An arginine on a target helix sits in the middle of this binding site, met by both chains of an antibody Fv. The target is an addiction module toxin of the RelE/StbE family from Alphaproteobacteria, possibly just one domain of it. Nothing here rests on a binding measurement: every structure and every effect is a prediction.

Target sequence: MRIRATSSAERDLVGIRRYISVDNPRAAQRVVGRIRSSAMRLVDQPEIGRPGERDGTREWVVSGLPYIIVYRVDWTRAEIVLLNVFHGAQDR

Starting antibody: VH: EVQLQQSGPELVKPGASVKISCKASGYNFTNGPLNWVKQSPEKSLEWIGEMYPFEGQTTYNQNFKAKATLTVDQSSSTAYMQLKSLTSEDSAVYYCARYSRIRGHPHLTLIDVWGTGTTVTVSS VL: DIQMTQSPASLSASVGATVTITCRTSENIRNNLAWYQQRQGKSPQLLVYAASNLADGVPSRFSGSGSGTQYSLKINSLQSEDVARYYCQHNFYVVLTFGGGTQLEIK

Co-folded model of the target and the binder:
């Protein structure tokens, strides 16, 4: 399986980096890196996330961080499609 | 108070290069990215790119990738933009600008402080 | 890239009038929209952020509204010092874009 990020997921990651960097530029780089590393687990265990709010989506909580990866599994293309990355306190 | 002081106006010939400076004060220069924006004589605004001063990473608008180079000097809290191969279409006012966080919206940022502006005039 | 269509391009109104400037976006930007005022010879200044929030020090006669793909800046009780160029700008994606601007004059 391979990972593909949608434009919304890329936007969310860029926004997370911009936001954290205003207070802590070193932490911003680490947090985005940890989110990406956590997403790579979905390649090996595509269904490890819980069912998402929308039909056909799943949610994976990034361990030790307040971030939630929203994704879907495309079995036909053998892809993990990242849809969004939300902060747990963020309205969705 | 947060200030972004830019270098003075430039009058240059076609084909030359120019380097514009943006000196930051009133905040920690490595906190958040610094942006560059072009304002044409027709007053249109275009985002050129951003620079993260802490690690030196840049992101460019594709339209400016061959034109602009963004750099920083952390020790002097100064950002630079070099424009190369100048033409009359590059005549503009150039701004640096920073992001800040939005009060009451802990996950949103915006451009809140703009530099003083640098006028570049390219003439034959 | 998100296209920003700002209208009108120029606007003339009397002191005391109410004026409205609009900004339409090619995609839903979920209220990630700012308004800037640029007086002649000056740098842009933030007026409104997150579509409807006034920046510190901005007079209450300014207001922002809208959602989705359509947003507005409203100036009530227009004052002579409001002569400026106004821009909308999104901060929703990596590449930031600005509206074409609106030149406001007093007649």
């Amino acid at each position: 399986m391979r990972i593909r990020a949608t434009s919304s997921a890329e936007r969310d990651l860029v926004g997370i980096r911009r936001y954290i960097s205003v207070d802590n530029p070193r932490a911003a780089q680490r947090v985005v890196g940890r989110i990406r590393s956590s997403a790579m687990r979905l390649v090996d265990q595509p269904e490890i996330g819980r069912p998402g709010e929308r039909d056909g989506t799943r949610e994976w909580v990034v361990s030790g961080l307040p971030y939630i990866i929203v994704y879907r599994v495309d079995w036909t293309r053998a892809e993990i499609v990242l849809l969004n990355v939300f902060h747990g306190a963020q309205d969705r | 108070e947060v200030q972004l002081q830019q270098s003075g106006p430039e009058l240059v010939k076609p084909g030359a290069s120019v380097k514009i400076s943006c000196k930051a004060s009133g905040y920690n220069f490595t906190n958040g990215p610094l942006n560059w924006v072009k304002q044409s004589p027709e007053k249109s605004l275009e985002w050129i790119g951003e620079m993260y001063p802490f690690e030196g990473q840049t992101t460019y608008n594709q339209n400016f990738k061959a034109k602009a180079t963004l750099t920083v000097d952390q020790s002097s809290s100064t950002a630079y933009m070099q424009l190369k191969s100048l033409t009359s279409e590059d005549s503009a006012v150039y701004y640096c600008a920073r992001y800040s966080r939005i009060r009451g919206h802990p996950h949103l940022t915006l451009i809140d402080v703009w530099g003083t502006g640098t006028t570049v005039t390219v003439s034959s | 890239d998100i296209q920003m269509t700002q209208s009108p391009a120029s606007l003339s109104a009397s002191v005391g009038a109410t004026v409205t400037i609009t900004c339409r976006t090619s995609e839903n930007i979920r209220n990630n929209l700012a308004w800037y005022q640029q007086r002649q010879g000056k740098s842009p200044q933030l007026l409104v952020y997150a579509a409807s929030n006034l920046a510190d020090g901005v007079p209450s006669r300014f207001s922002g509204s809208g959602s989705g793909t359509q947003y507005s800046l409203k100036i009530n009780s227009l004052q002579s010092e409001d002569v400026a160029r106004y821009y909308c700008q999104h901060n929703f994606y990596v590449v930031l874009t600005f509206g074409g601007g609106t030149q406001l004059e007093i007649k």

HC and LC mark the antibody's heavy and light chains, and numbering runs sequentially along each chain. That central arginine is target Arg18. Each mutant is compared with the working design, the best one found up to that point.

## HC Y99M

Problem: HC Tyr99, in CDR-H3, lies against target Arg18 and hydrogen-bonds to it. What does Y99M do?

Solution: The predicted effect is positive, and the change enters the working design. Methionine keeps the packing on Arg18 without the hydrogen bond. HC His107 gains contact with target Ile16, while HC Arg101 stops packing on target Asp23 and HC Pro106 loses a backbone hydrogen bond to target Tyr19. A flexible side chain may fit the arginine better than a rigid ring.

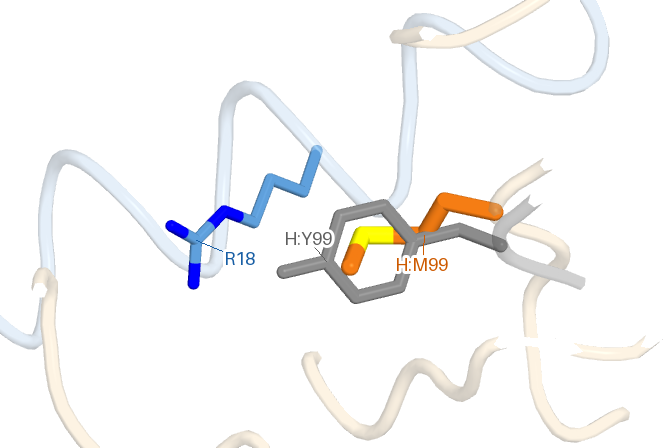
HC Y99M beside target Arg18, with the old side chain in gray, the new one in orange and the target in blue. Each close-up shows one of several predicted models, with close polar atoms joined by dashes; a bond that most other predictions lack is treated as absent in the text.

## HC H107G

Problem: HC His107, in CDR-H3, touches target Ile16 and hydrogen-bonds to target Gln90. How does H107G, which removes the side chain, compare?

Solution: The change is predicted to be neutral and is not kept. Glycine only grazes target Tyr19, but HC Arg101 gains a hydrogen bond to the Tyr19 backbone and packs on target Asp23. These gains may offset the loss.

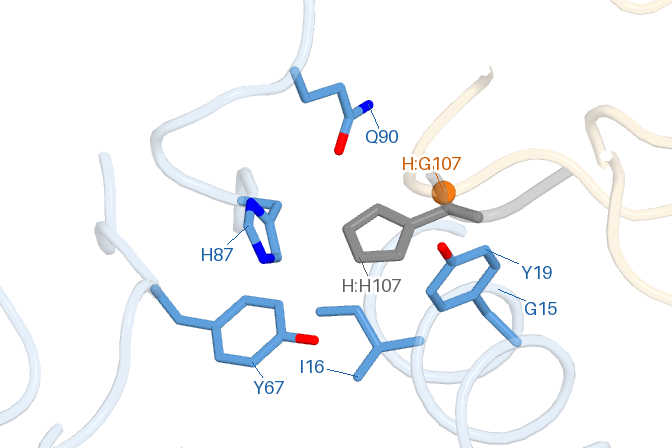
HC H107G with target Gly15, Ile16, Tyr19, Tyr67, His87 and Gln90.

## LC Y93W

Problem: LC Tyr93, in CDR-L3, rests on target Arg11, and its backbone hydrogen-bonds to target Arg18. What comes of the larger ring in Y93W?

Solution: The modelled interaction stays about the same, so tyrosine remains. Tryptophan preserves both contacts and also reaches target Ser7 and Ser8. Covering these small polar residues apparently adds little.

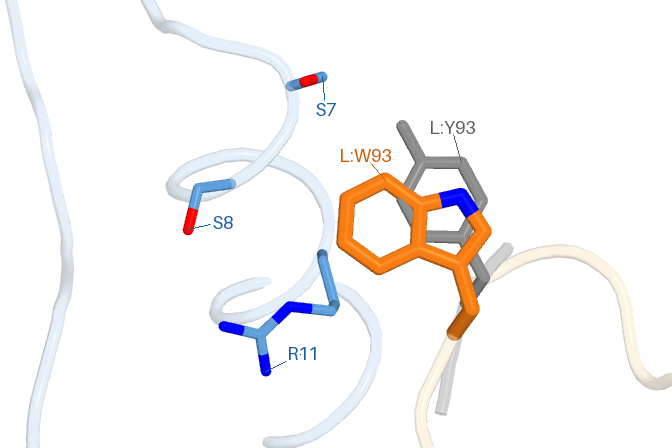
LC Y93W with target Ser7, Ser8 and Arg11.

## HC S100A

Problem: HC Ser100, in CDR-H3, only brushes target Val22. Does S100A, which drops the hydroxyl, make a difference?

Solution: By the model, this mutant is about as likely to bind as the working design, and it is set aside. Alanine is just as marginal a contact, though HC Arg101 regains its packing on target Asp23. The hydroxyl seems to matter little.

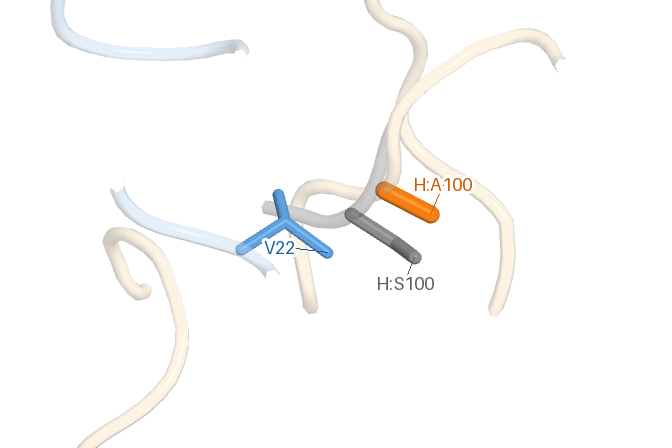
HC S100A next to target Val22.

## HC Q57Y

Problem: HC Gln57, in CDR-H2, hydrogen-bonds to target Arg17. What happens with the aromatic ring of Q57Y?

Solution: No real shift in binding is predicted, and glutamine stays. Tyrosine packs against Arg17 instead of hydrogen-bonding, and LC Tyr93 picks up target Ser7. Arginine offers both polar groups and a flat face, so this may be an even trade.

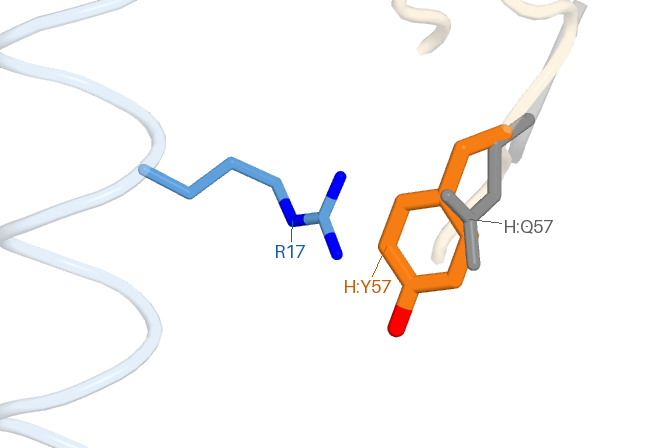
HC Q57Y beside target Arg17.

## HC Y52V

Problem: HC Tyr52, in CDR-H2, leans on target Arg17 and Ser21. How does the smaller side chain of Y52V fare?

Solution: The change is predicted to diminish binding sharply and is rejected. The model cannot place this mutant with confidence, so its contacts are unknown. Valine is probably too short to cover the helix as the ring does.

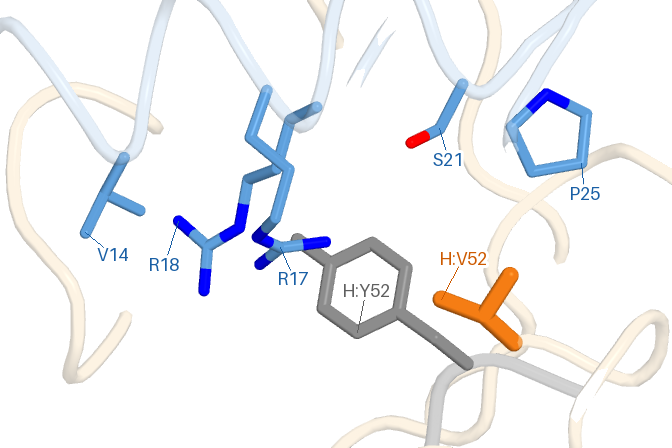
HC Y52V with target Val14, Arg17, Arg18, Ser21 and Pro25.

## HC G32M

Problem: HC Gly32, in CDR-H1, forms a backbone-to-backbone hydrogen bond with target Ser21. What follows when G32M adds a side chain?

Solution: The predicted effect is strongly negative, and glycine stays. No reliable binding arrangement emerges. Backbones must come close to bond this way, and methionine may crowd the approach or alter a loop shape that relies on glycine.

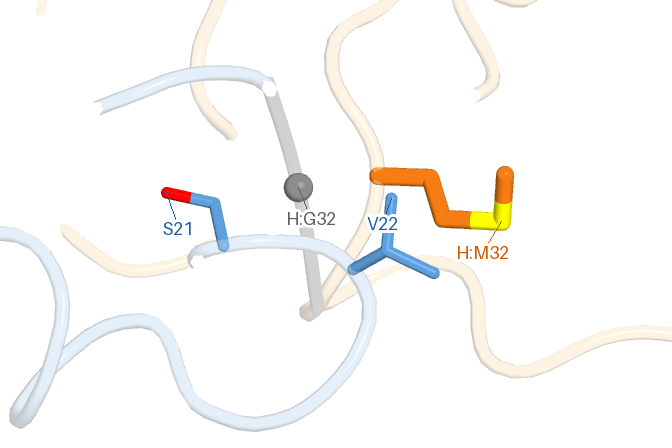
HC G32M near target Ser21 and Val22.

## HC E50Y

Problem: HC Glu50, in CDR-H2, makes a salt bridge with target Arg18. What is the effect of swapping charge for a ring in E50Y?

Solution: This mutant is far less likely to bind, by the model, and is dropped. Its position on the target is uncertain. Tyrosine cannot balance the arginine's charge, though its bulk could also be responsible.

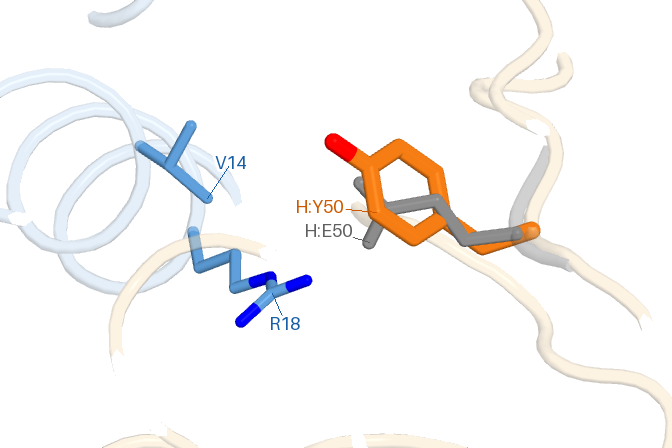
HC E50Y laid onto the earlier design's pose, with target Val14 and Arg18.

## HC E50V

Problem: E50V puts a compact hydrophobic residue in place of the same HC Glu50, the salt-bridge partner of target Arg18. How does it compare?

Solution: It is predicted to be highly deleterious, so glutamate remains. Again the model settles on no dependable pose. Since both a large and a small uncharged residue fare badly, the missing charge is the likeliest shared cause.

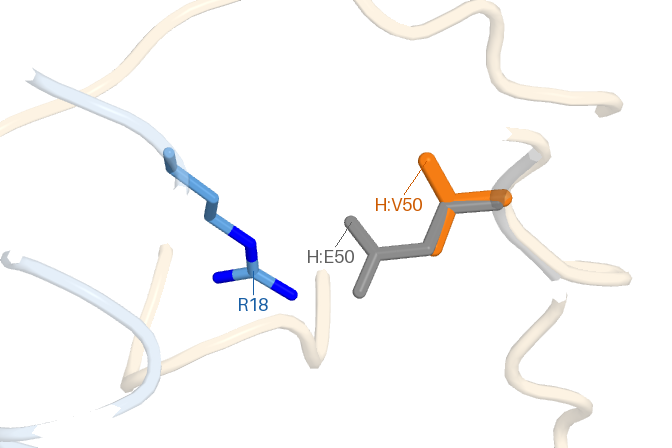
HC E50V laid onto the earlier design's pose, with target Arg18.

## HC P33W

Problem: HC Pro33, in CDR-H1, makes only glancing contact with target Arg18 and Ser21. What does the much larger side chain of P33W bring?

Solution: The modelled interaction gets much weaker, and the change is discarded. There is no trustworthy structure to inspect. Tryptophan may not fit so near the helix, or the loop may need proline's rigidity. Light contact need not mean spare room.

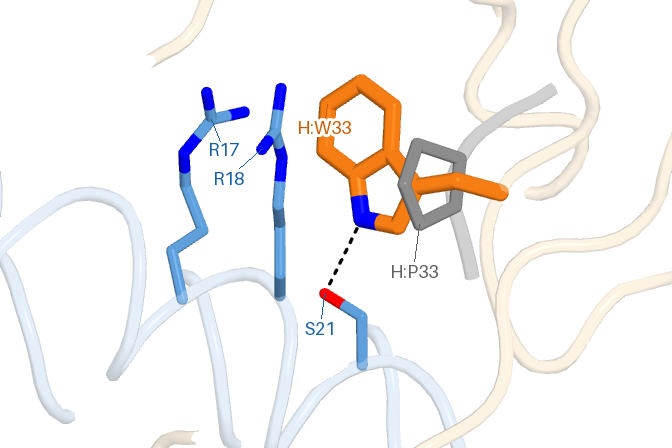
HC P33W with target Arg17, Arg18 and Ser21.

## HC R101F

Problem: HC Arg101, in CDR-H3, lies across target Tyr19 and Val22 and forms a salt bridge with target Asp23. Where does R101F lead?

Solution: A large negative effect is predicted, and arginine is retained. Phenylalanine packs against all the same residues, but the salt bridge is gone. Covering an aspartate without pairing its charge is probably costly.

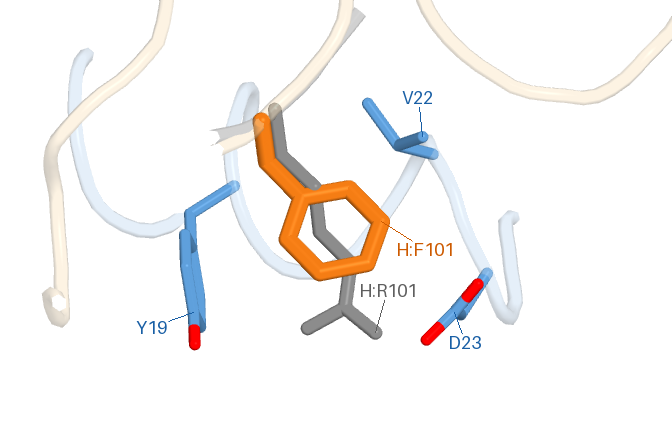
HC R101F with target Tyr19, Val22 and Asp23.

## HC H105S

Problem: HC His105, in CDR-H3, scarcely meets target Tyr19. What happens when H105S shrinks it?

Solution: The change is predicted to boost binding and joins the working design. The backbone of HC Ser105 now hydrogen-bonds to Tyr19. HC Arg101 gains a hydrogen bond to the Tyr19 backbone and packing on target Asp23, and HC Pro106 reaches target Ala89, while HC His107 leaves target Ile16. A small residue seems to let the loop settle more favorably.

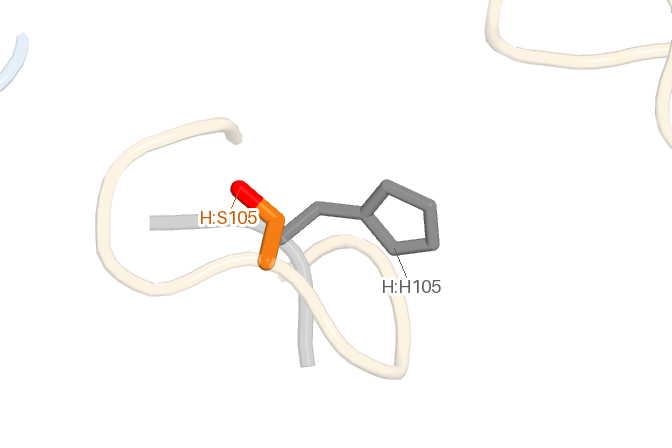
HC H105S, with no target residue close enough to be drawn.

## LC F92Q

Problem: LC Phe92, in CDR-L3, sits against target Arg11. How does the polar side chain of F92Q compare?

Solution: This mutant is more likely to bind, by the model, and becomes the working design. Glutamine only skims target Arg11 and Arg18, so the contacts do not explain the gain. A polar residue may simply suit this charged neighborhood.

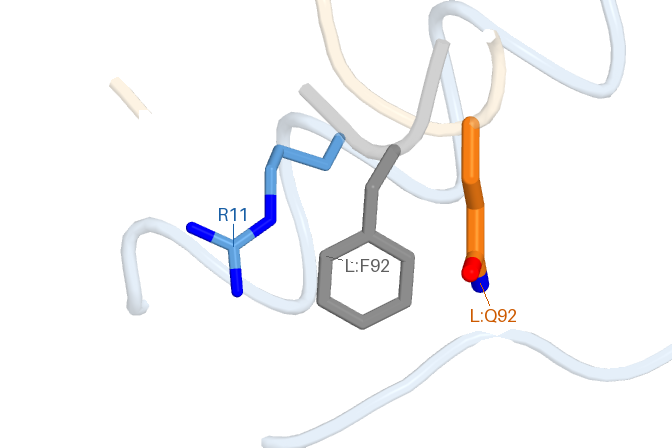
LC F92Q beside target Arg11.

## HC R101Y

Problem: HC Arg101 now packs on target Tyr19, Val22 and Asp23, hydrogen-bonds to the Tyr19 backbone and keeps its salt bridge with Asp23. What does R101Y, a ring with a hydroxyl, do here?

Solution: The modelled interaction becomes far weaker, so arginine stays. Tyrosine keeps the packing and hydrogen-bonds to Asp23, but loses the salt bridge and the bond to Tyr19. HC Tyr52 also comes away from target Arg18, HC Ser105 from Tyr19, and HC Pro106 from target Ala89. Together with R101F, this suggests that a neutral ring cannot replace the positive charge, even when it hydrogen-bonds.

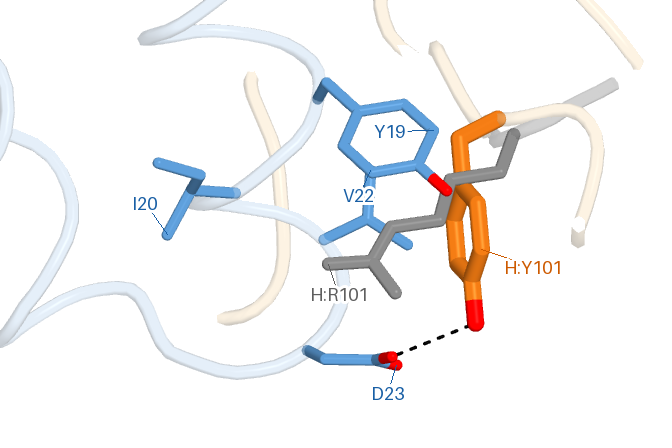
HC R101Y with target Tyr19, Ile20, Val22 and Asp23.

## HC S105Y

Problem: HC Ser105 hydrogen-bonds to target Tyr19 through its backbone. Does the side-chain swap S105Y matter?

Solution: It is predicted to be strongly deleterious and is not adopted. Tyrosine loses that bond and hardly touches Tyr19. HC Arg101 loses its bond to the Tyr19 backbone, and HC Tyr52 and Met99 no longer pack on target Arg18. With serine ahead of both histidine and tyrosine, a ring here probably holds the loop in a less favorable shape.

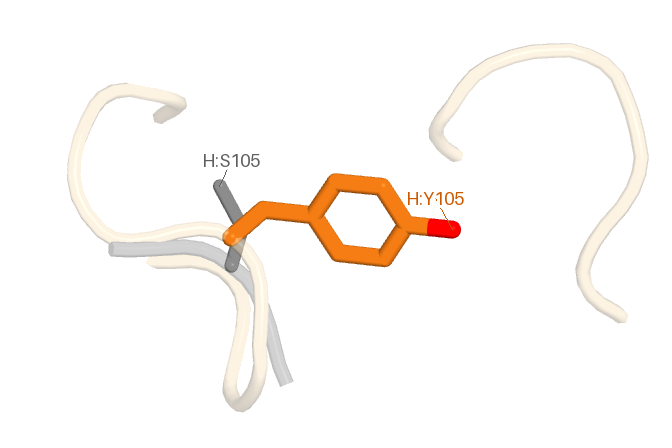
HC S105Y, with no target residue near enough to be drawn.

## What this target wants

The best design overall carries HC Y99M, HC H105S and LC F92Q. It is far more likely to bind than the starting antibody, by the model, although confidence in its interface is only moderate.

Final antibody: VH: EVQLQQSGPELVKPGASVKISCKASGYNFTNGPLNWVKQSPEKSLEWIGEMYPFEGQTTYNQNFKAKATLTVDQSSSTAYMQLKSLTSEDSAVYYCARMSRIRGSPHLTLIDVWGTGTTVTVSS VL: DIQMTQSPASLSASVGATVTITCRTSENIRNNLAWYQQRQGKSPQLLVYAASNLADGVPSRFSGSGSGTQYSLKINSLQSEDVARYYCQHNQYVVLTFGGGTQLEIK

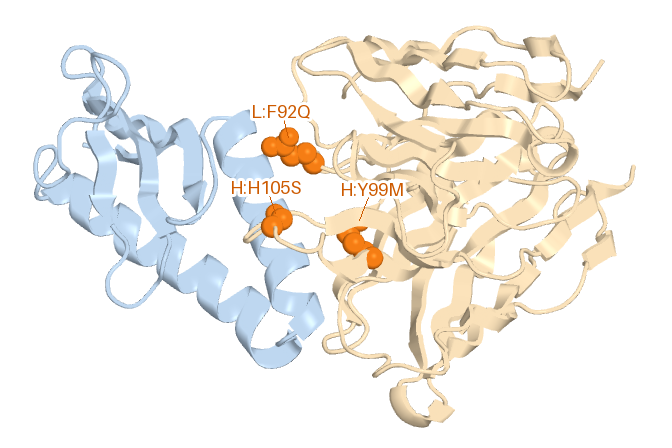
The whole final complex, with the target in pale blue, the antibody in pale orange and the side chains that differ from the start as orange spheres.

The predictions favor a binder that pairs the charges along the target's Arg17 to Asp23 stretch: a glutamate at HC 50 for Arg18, and an arginine at HC 101 for Asp23. Around these, they favor an aromatic ring at HC 52 over target Arg17, Arg18 and Ser21, and a flexible methionine at HC 99 against Arg18. Near target Ser21, HC Gly32 and Pro33 are best left alone. A small serine at HC 105 suits the approach to target Tyr19, and glutamine is preferred to phenylalanine at LC 92.

HC 57, 100 and 107 and LC 93 tolerate the replacements tried, with no predicted gain. The model argues against removing either salt bridge, shrinking HC Tyr52, or adding bulk at HC 32, 33 or 105.